Scientist: The target is an extracellular globin from Siboglinidae: MRRLAPLLLVLCGAATALGRMWCSRTDANDVIFAWSQAFGAGSNQDTGSVIRGGTGFFIRLMQEAPATRALFSRVNVDDVHSPEFGAHVLRVITGLDLCVNALQDYPVLKEITSHLAEQHARIPGVKAEYFEMLLNGMGRAFPMVVDKFNIDAWTDCMTPVVRAITARLP

The starting minibinder is: SDEKELKQMSEFFMDNKEEVEKDMVENLKEFVKKYNEKNGDPYTEEEVEELLEMVKEVMKIMEPFAEEVLKILN

Predicted structure:
């Protein structure tokens, strides 16, 4: 490695930095709008409705990947309608809300996702594929509640976010 | 499409030049740190400074390239 040309080393660093590429401002606007229709201020949803919708995504995750159930033992996974599990669901939805609303402010988004990455790196058994399953579940659900949902914008904007949150997983 | 991806990358770069440069510097420093911990022929301070100056030169090349891509594809 030390014997590599210095320009090659710098170009590899550039490729790594650009590999963190975030979505365009136009795509970010589409995602922010769709999110607000489903979960945000534009939906007029109360906290209970947000928790119920979010709980559905975790139920599907545990159906598709039963091993994930162990990740939720500390939040009362045996009763997904409990206050403990509801609080967990709300924390995840709120974390994603922070990411979505920062899609047009990369320095802020980078700090948000870096913090989330550090938190998740400390949890044994967490895998990047579980985040991808949740993301895909949302993408399948949004056309049902959002007019003119832009799946390409959702994928382009949220895939880098998930990649950033999972960057420190083994 | 390749054109969409190139436009998106160019827009991101132009909107976030300072943060891209910061990321390149941080990635380089992290690489050097890990390399020096594992190898008996570590990068010297002078060699690291040369690499950091090359980051600045790469940024100078990338900016007009990104500008031209956006001019063509808008």
């Amino acid at each position: 490695m030390r014997r590599l040309a210095p320009l090659l080393l710098v170009l590899c660093g550039a490729a790594t930095a650009l590999g963190r590429m975030w979505c365009s401002r136009t795509d970010a606007n589409d995602v922010i709008f769709a999110w607000s229709q489903a979960f945000g201020a534009g939906s007029n949803q109360d906290t209970g409705s947000v928790i119920r919708g979010g709980t559905g995504f975790f139920i599907r995750l545990m159906q598709e990947a039963p091993a994930t159930r162990a990740l939720f033992s500390r939040v009362n996974v045996d009763d997904v309608h409990s206050p403990e599990f509801g609080a967990h669901v709300l924390r995840v939805i709120t974390g994603l809300d922070l990411c979505v609303n920062a899609l047009q402010d990369y320095p802020v988004l980078k700090e948000i996702t870096s913090h989330l990455a550090e938190q998740h790196a400390r949890i044994p058994g967490v895998k990047a594929e579980y985040f991808e399953m949740l993301l895909n579940g949302m993408g399948r659900a949004f056309p049902m509640v959002v007019d003119k949902f832009n799946i390409d914008a959702w994928t382009d904007c949220m895939t880098p976010v998930v990649r950033a949150i999972t960057a420190r997983l083994p | 499409s390749d054109e969409k991806e190139l436009k998106q990358m160019s827009e991101f770069f132009m909107d976030n030049k300072e943060e891209v440069e910061k990321d390149m510097v941080e990635n380089l420093k992290e690489f050097v740190k890990k390399y020096n911990e594992k190898n008996g022929d570590p990068y010297t301070e002078e060699e690291v400074e040369e690499l950091l100056e090359m980051v600045k030169e790469v940024m100078k090349i990338m900016e007009p390239f990104a500008e031209e891509v956006l001019k063509i594809l808008n």

Colleague: All structures and changes in binding discussed here are computed, not measured.

Scientist: How does the binder variant F12V, Y43L, M62L look for binding?

Colleague: Unremarkable, with predicted binding about unchanged. Two aromatics and a methionine become branched hydrophobics, but neither version has a reliable placement on the target. The starting design remains the parent sequence.

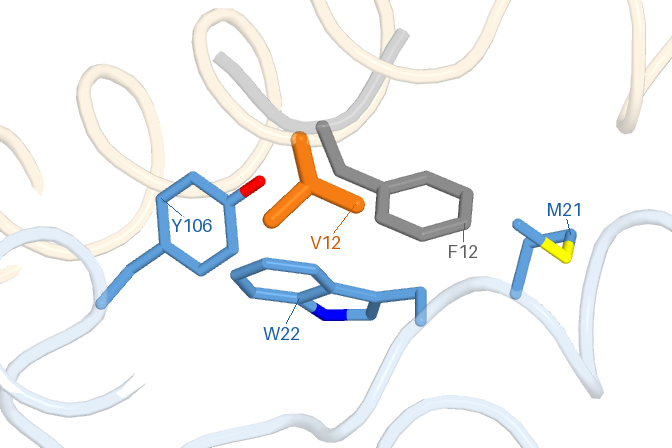
F12V near target M21, W22 and Y106, old binder overlaid on the new pose, with the old side chain gray, the new orange and target residues blue. These views use one predicted model apiece and draw its polar contacts as dashes; some don't hold up in repeat predictions, and the text doesn't count them.

Scientist: Relative to the parent sequence, is F12R, D41K, L51F a tighter or a looser binder?

Colleague: Neither; predicted affinity roughly matches. Adding positive charge in helix 1 and the loop, with a ring in helix 2, leaves the binding mode unresolved.

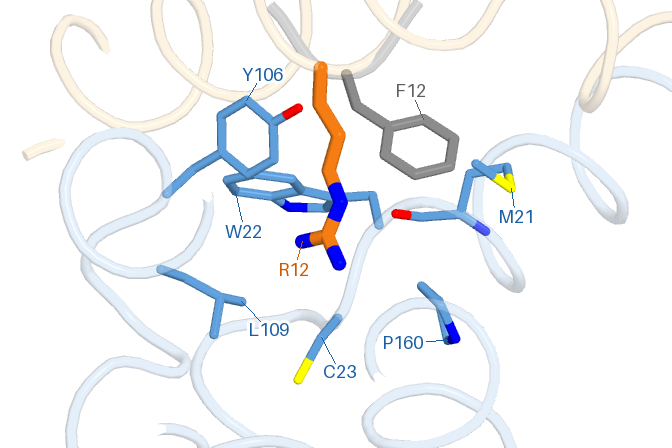
F12R near target M21, W22 and Y106, old binder overlaid on the new pose.

Scientist: Up, down or flat: how does F12I, L51E, V55I affect binding?

Colleague: Flat, in the prediction. Even with an acid replacing a leucine in helix 2, the placement stays uncertain, so this says little about what these positions prefer.

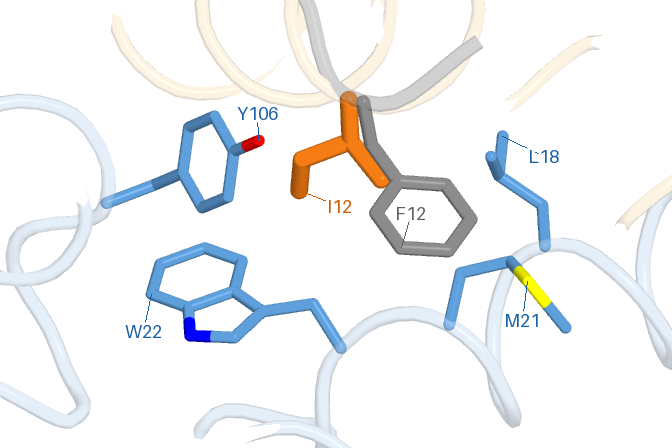
F12I near target L18, M21, W22 and Y106, old binder overlaid on the new pose.

Scientist: Is F31Y, L51M, V58G stronger or weaker than the parent sequence?

Colleague: Weaker, as modelled. Glycine may destabilize helix 2, but the mutations come together and there are no dependable contacts to interpret.

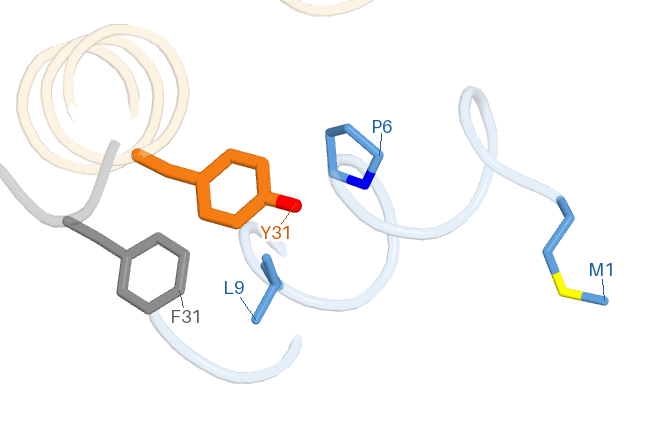
F31Y near target M1, P6 and L9.

Scientist: What does E47L do to affinity?

Colleague: Lowers it, by prediction. Helix 2 loses a negative charge, but with the complex still undefined, contacts cannot explain why. The parent sequence stays.

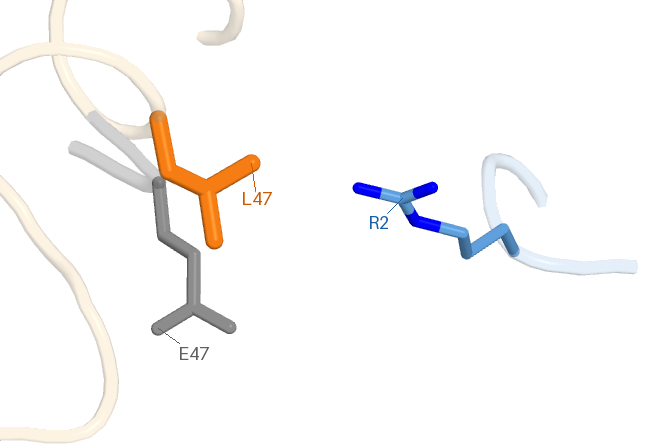
E47L near target R2.

Scientist: How does N27I look for binding?

Colleague: Very promising: predicted binding improves greatly, and the binder now has a well-defined position. I27, in helix 1, rests against target T16, A17 and R20. Isoleucine probably suits the methyl groups and arginine's hydrocarbon stem better than a polar amide, which is costly to strip of water. This becomes the parent sequence.

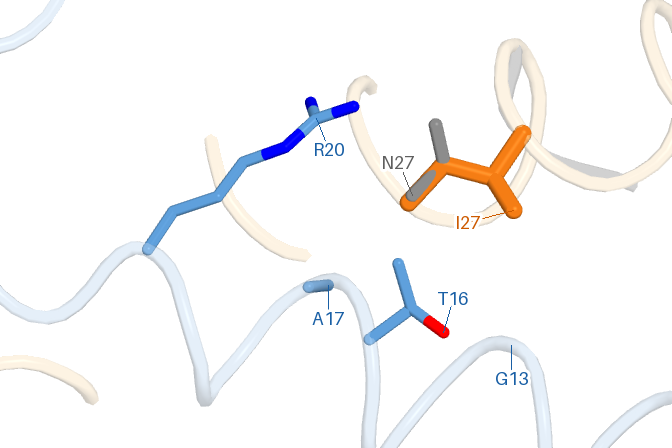
N27I near target G13, T16, A17 and R20.

Scientist: Is Q8L, M24E, L28F tighter or looser?

Colleague: Far looser in the prediction, and the defined placement disappears. In the parent's helix 1, Q8 grazes target W22, M24 meets A14, and L28 lies against L9 and V10. A charge or a bulkier ring on that nonpolar stretch could be disruptive, though no mutation can be singled out.

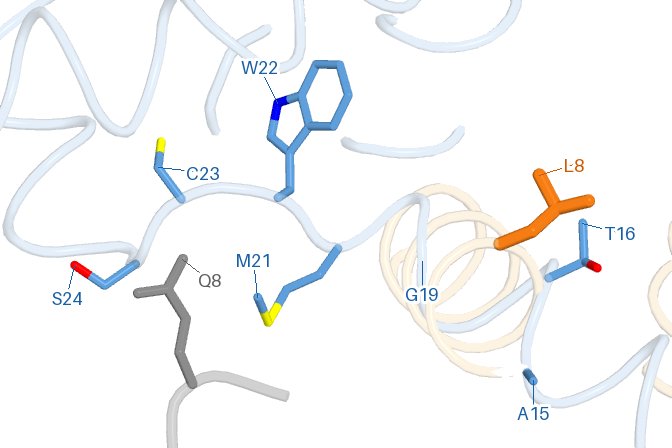
Q8L near target M21, W22 and C23, with the variant overlaid on the earlier pose.

Scientist: Up, down or flat for E67K?

Colleague: Predicted binding goes down. Neither side chain at this helix 2 position keeps contact with the target, so the interface does not explain the charge reversal's cost.

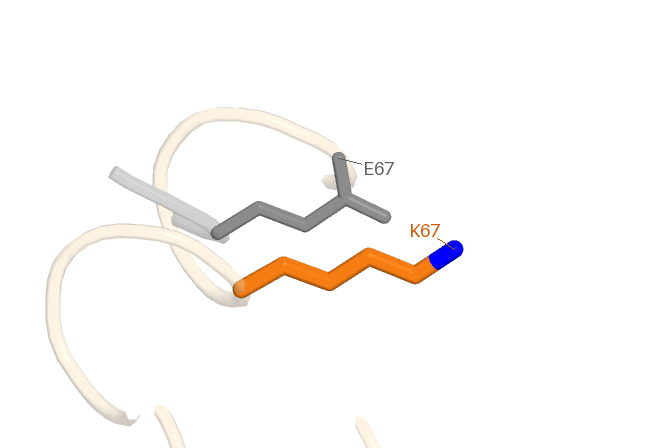
E67K, with no target residue close enough to draw.

Scientist: Which describes E19W, M24Q, P42W: stronger or weaker?

Colleague: Much weaker, as computed. Where binder E19 had no lasting partner, W19 reaches target M21, T159, P160 and R163. However, Q24 meets target G13 instead of A14, and the backbone hydrogen bond from loop position 42 moves from target R3 to R2. Binder E47 pairs with R2, while Y35 and D41 lose their hold on R3. The new contacts apparently fail to offset a shifted loop and a more polar position 24.

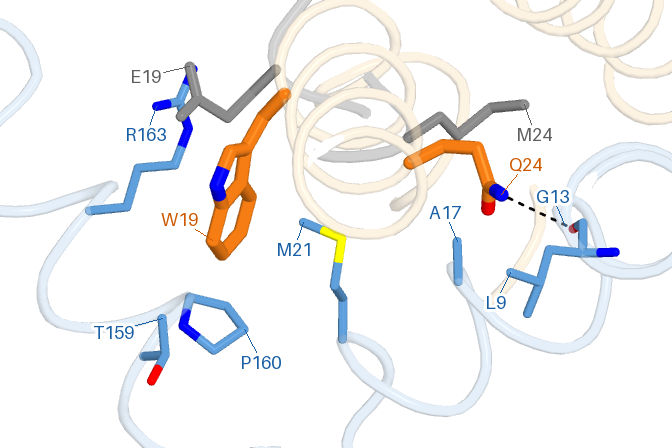
E19W and M24Q near target G13, M21, P160 and R163, old binder overlaid on the new pose.

Scientist: What does F31Y alone do to affinity?

Colleague: Lowers it, in the model. This helix 1 ring stays against target L9 and also reaches M1, while binder Q8 gains a hydrogen bond to target D27. Those additions do not explain the decline. The parent sequence keeps F31.

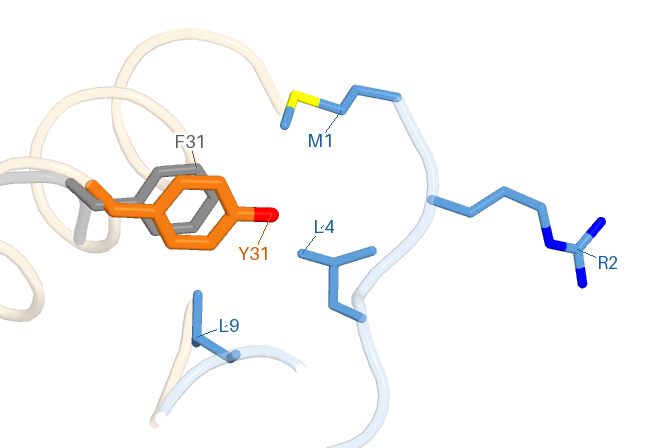
F31Y near target M1, R2, L4 and L9.

Scientist: How does F12W, E19F, M62P look?

Colleague: Very poor; predicted binding deteriorates sharply and the placement becomes unreliable. Binder F12 had nestled against target M21, W22 and Y106, M62 touched L18, and E19 was unengaged. Tryptophan might crowd the F12 site, and proline, lacking a backbone NH, might break helix 2, but these effects cannot be separated.

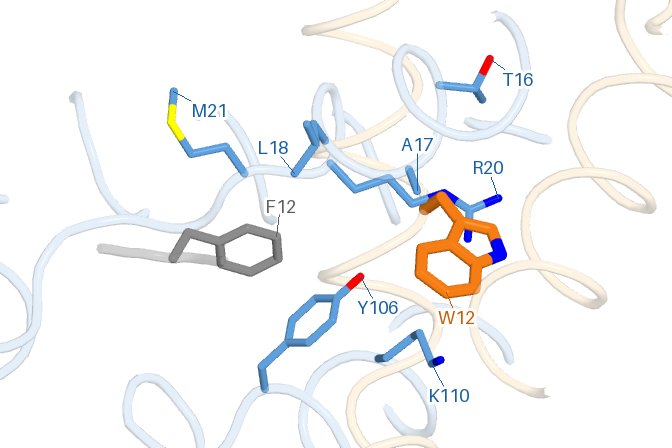
F12W near target L18, M21 and Y106, with the variant overlaid on the earlier pose.

Scientist: Is E19A, D23E, L51M tighter or looser?

Colleague: Tighter, by prediction. Binder D23 only brushed target A17, whereas the longer E23 lies along A17 and M21 and forms a salt bridge with R20. In helix 2, M51 keeps target P6 and L9 and adds V10, which binder V58 releases. A19 lightly touches target M21 and R163. In the loop, D41 settles against target R3, and Y43 meets L9 and hydrogen-bonds to the L4 backbone. Better reach at 23 and 51 plausibly helps, though the credit is shared. All three mutations enter the parent sequence.

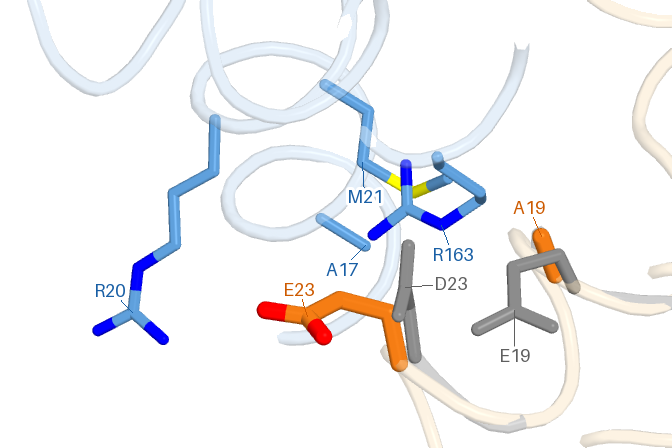
D23E and E19A near target A17, R20, M21 and R163, old binder overlaid on the new pose.

Scientist: Up, down or flat for E5A?

Colleague: Far down, as predicted. Near the start of helix 1, E5 lies against target W22 and R25, hydrogen-bonding to the first and forming a salt bridge with the second. Alanine does none of this, and binder Q8 also loses target D105 and Y106. New contacts appear, from binder Q8 to target D27, A19 to P107 and E23 to K110, but do not compensate. E5 seems to anchor this end of the helix.

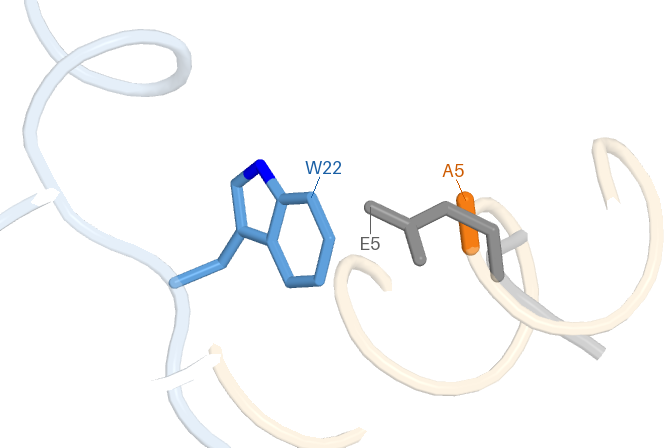
E5A near target W22, old binder overlaid on the new pose.

Scientist: Is N39S stronger or weaker?

Colleague: Neither; it is expected to bind about equivalently. Loop residue N39 only skims target M1, and the shorter serine gives up that touch, which apparently matters little. The parent sequence retains N39.

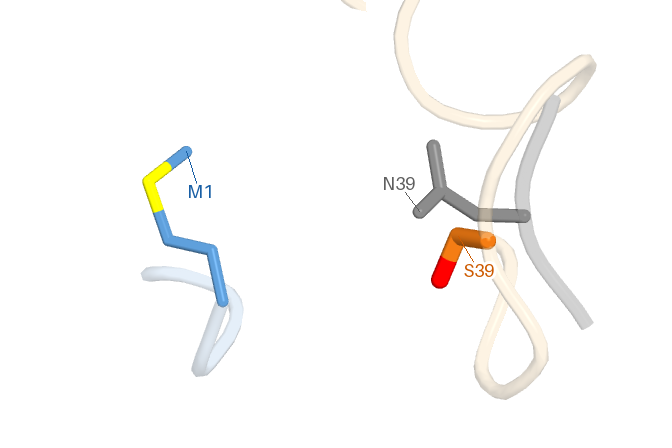
N39S near target M1.

Scientist: What does V20M, E23F, Y43W do to affinity?

Colleague: Lowers it greatly, in the prediction. Binder M20 adds target A17 to valine's partners, L18 and M21. F23 touches target A17, R20 and M21 but cannot form the salt bridge. W43 keeps target R3 and meets P6, yet loses L9 and the hydrogen bond to L4. Binder I27 also leaves target R20, and M9 replaces M62 against target L18. Trading specific polar links for bulk may be the problem.

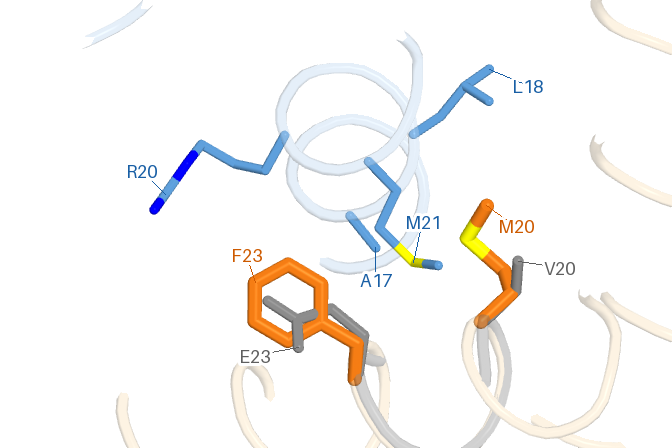
E23F and V20M near target A17, L18, R20 and M21, old binder overlaid on the new pose.

Scientist: How does K33E look?

Colleague: Unremarkable, with computed binding about level. This helix 1 position has no persistent target partner with either charge, which fits its indifference. It is not carried forward.

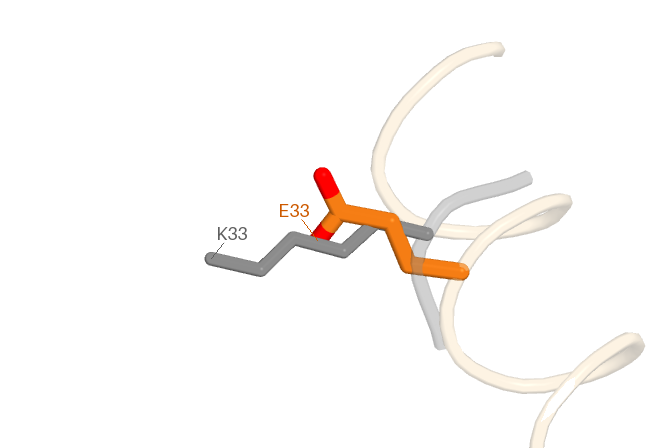
K33E, with no target residue close enough to draw.

Scientist: Is A19E, V20F, F31Y tighter or looser?

Colleague: Tighter, as modelled, so it becomes the parent sequence. Where binder A19 grazed target M21 and R163, the restored glutamate rests on both and forms a salt bridge with R163, which it lacked earlier. F20 extends valine's coverage of target L18 and M21 to A14 and A17, while binder M62 leaves L18. Y31 stays against target L9. Since F31Y alone was unfavorable in an earlier parent, the gain more likely comes from 19, 20 or both, though neither is isolated.

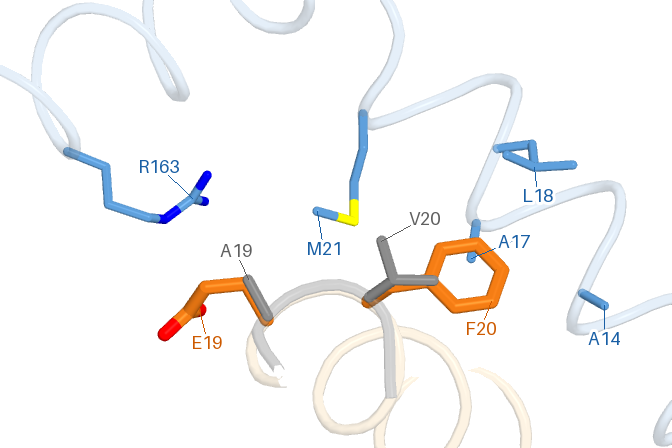
V20F and A19E near target A14, A17, L18, M21 and R163.

Scientist: Which design comes out best overall?

Colleague: That one, with far better predicted binding than the start and a confidently modelled interface. It carries V20F, D23E, N27I, F31Y and L51M: SDEKELKQMSEFFMDNKEEFEKEMVEILKEYVKKYNEKNGDPYTEEEVEEMLEMVKEVMKIMEPFAEEVLKILN

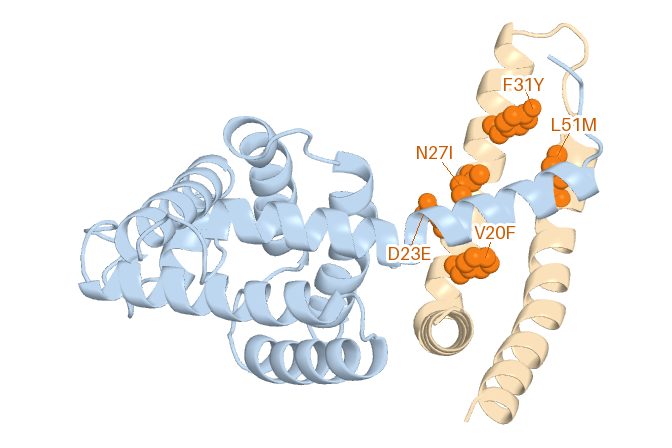
The whole final complex, with the target pale blue, the binder pale orange and side chains that differ from the start as orange spheres.

Scientist: So what does this target want from a binder?

Colleague: The predictions favor a hydrophobic face along the target's first helix. The clearest evidence is for isoleucine at binder position 27, against target T16, A17 and R20. Around it, binder F20, M24, L28, an aromatic at 31, M51 and M54 cover the nonpolar stretch from target P6 to M21, while F12 sits against M21, W22 and Y106.

They also favor acids that can reach the surrounding positive charges. Binder E5 with target R25 is the best supported. The modelled interface also pairs binder E23 with target R20, E19 with R163, E11 and D15 with K110, and D41 and E47 with R3. Loop residue Y43 adds a hydrogen bond to the target's L4 backbone.

Avoid alanine at binder position 5, and leave E47 and E67 acidic. On the weaker evidence of combined mutations, avoid polar residues at 24, a ring at 23, tryptophan in the loop, and glycine or proline in helix 2. Positions 33 and 39 tolerate the swaps tried, and extra contacts alone do not guarantee better predicted binding.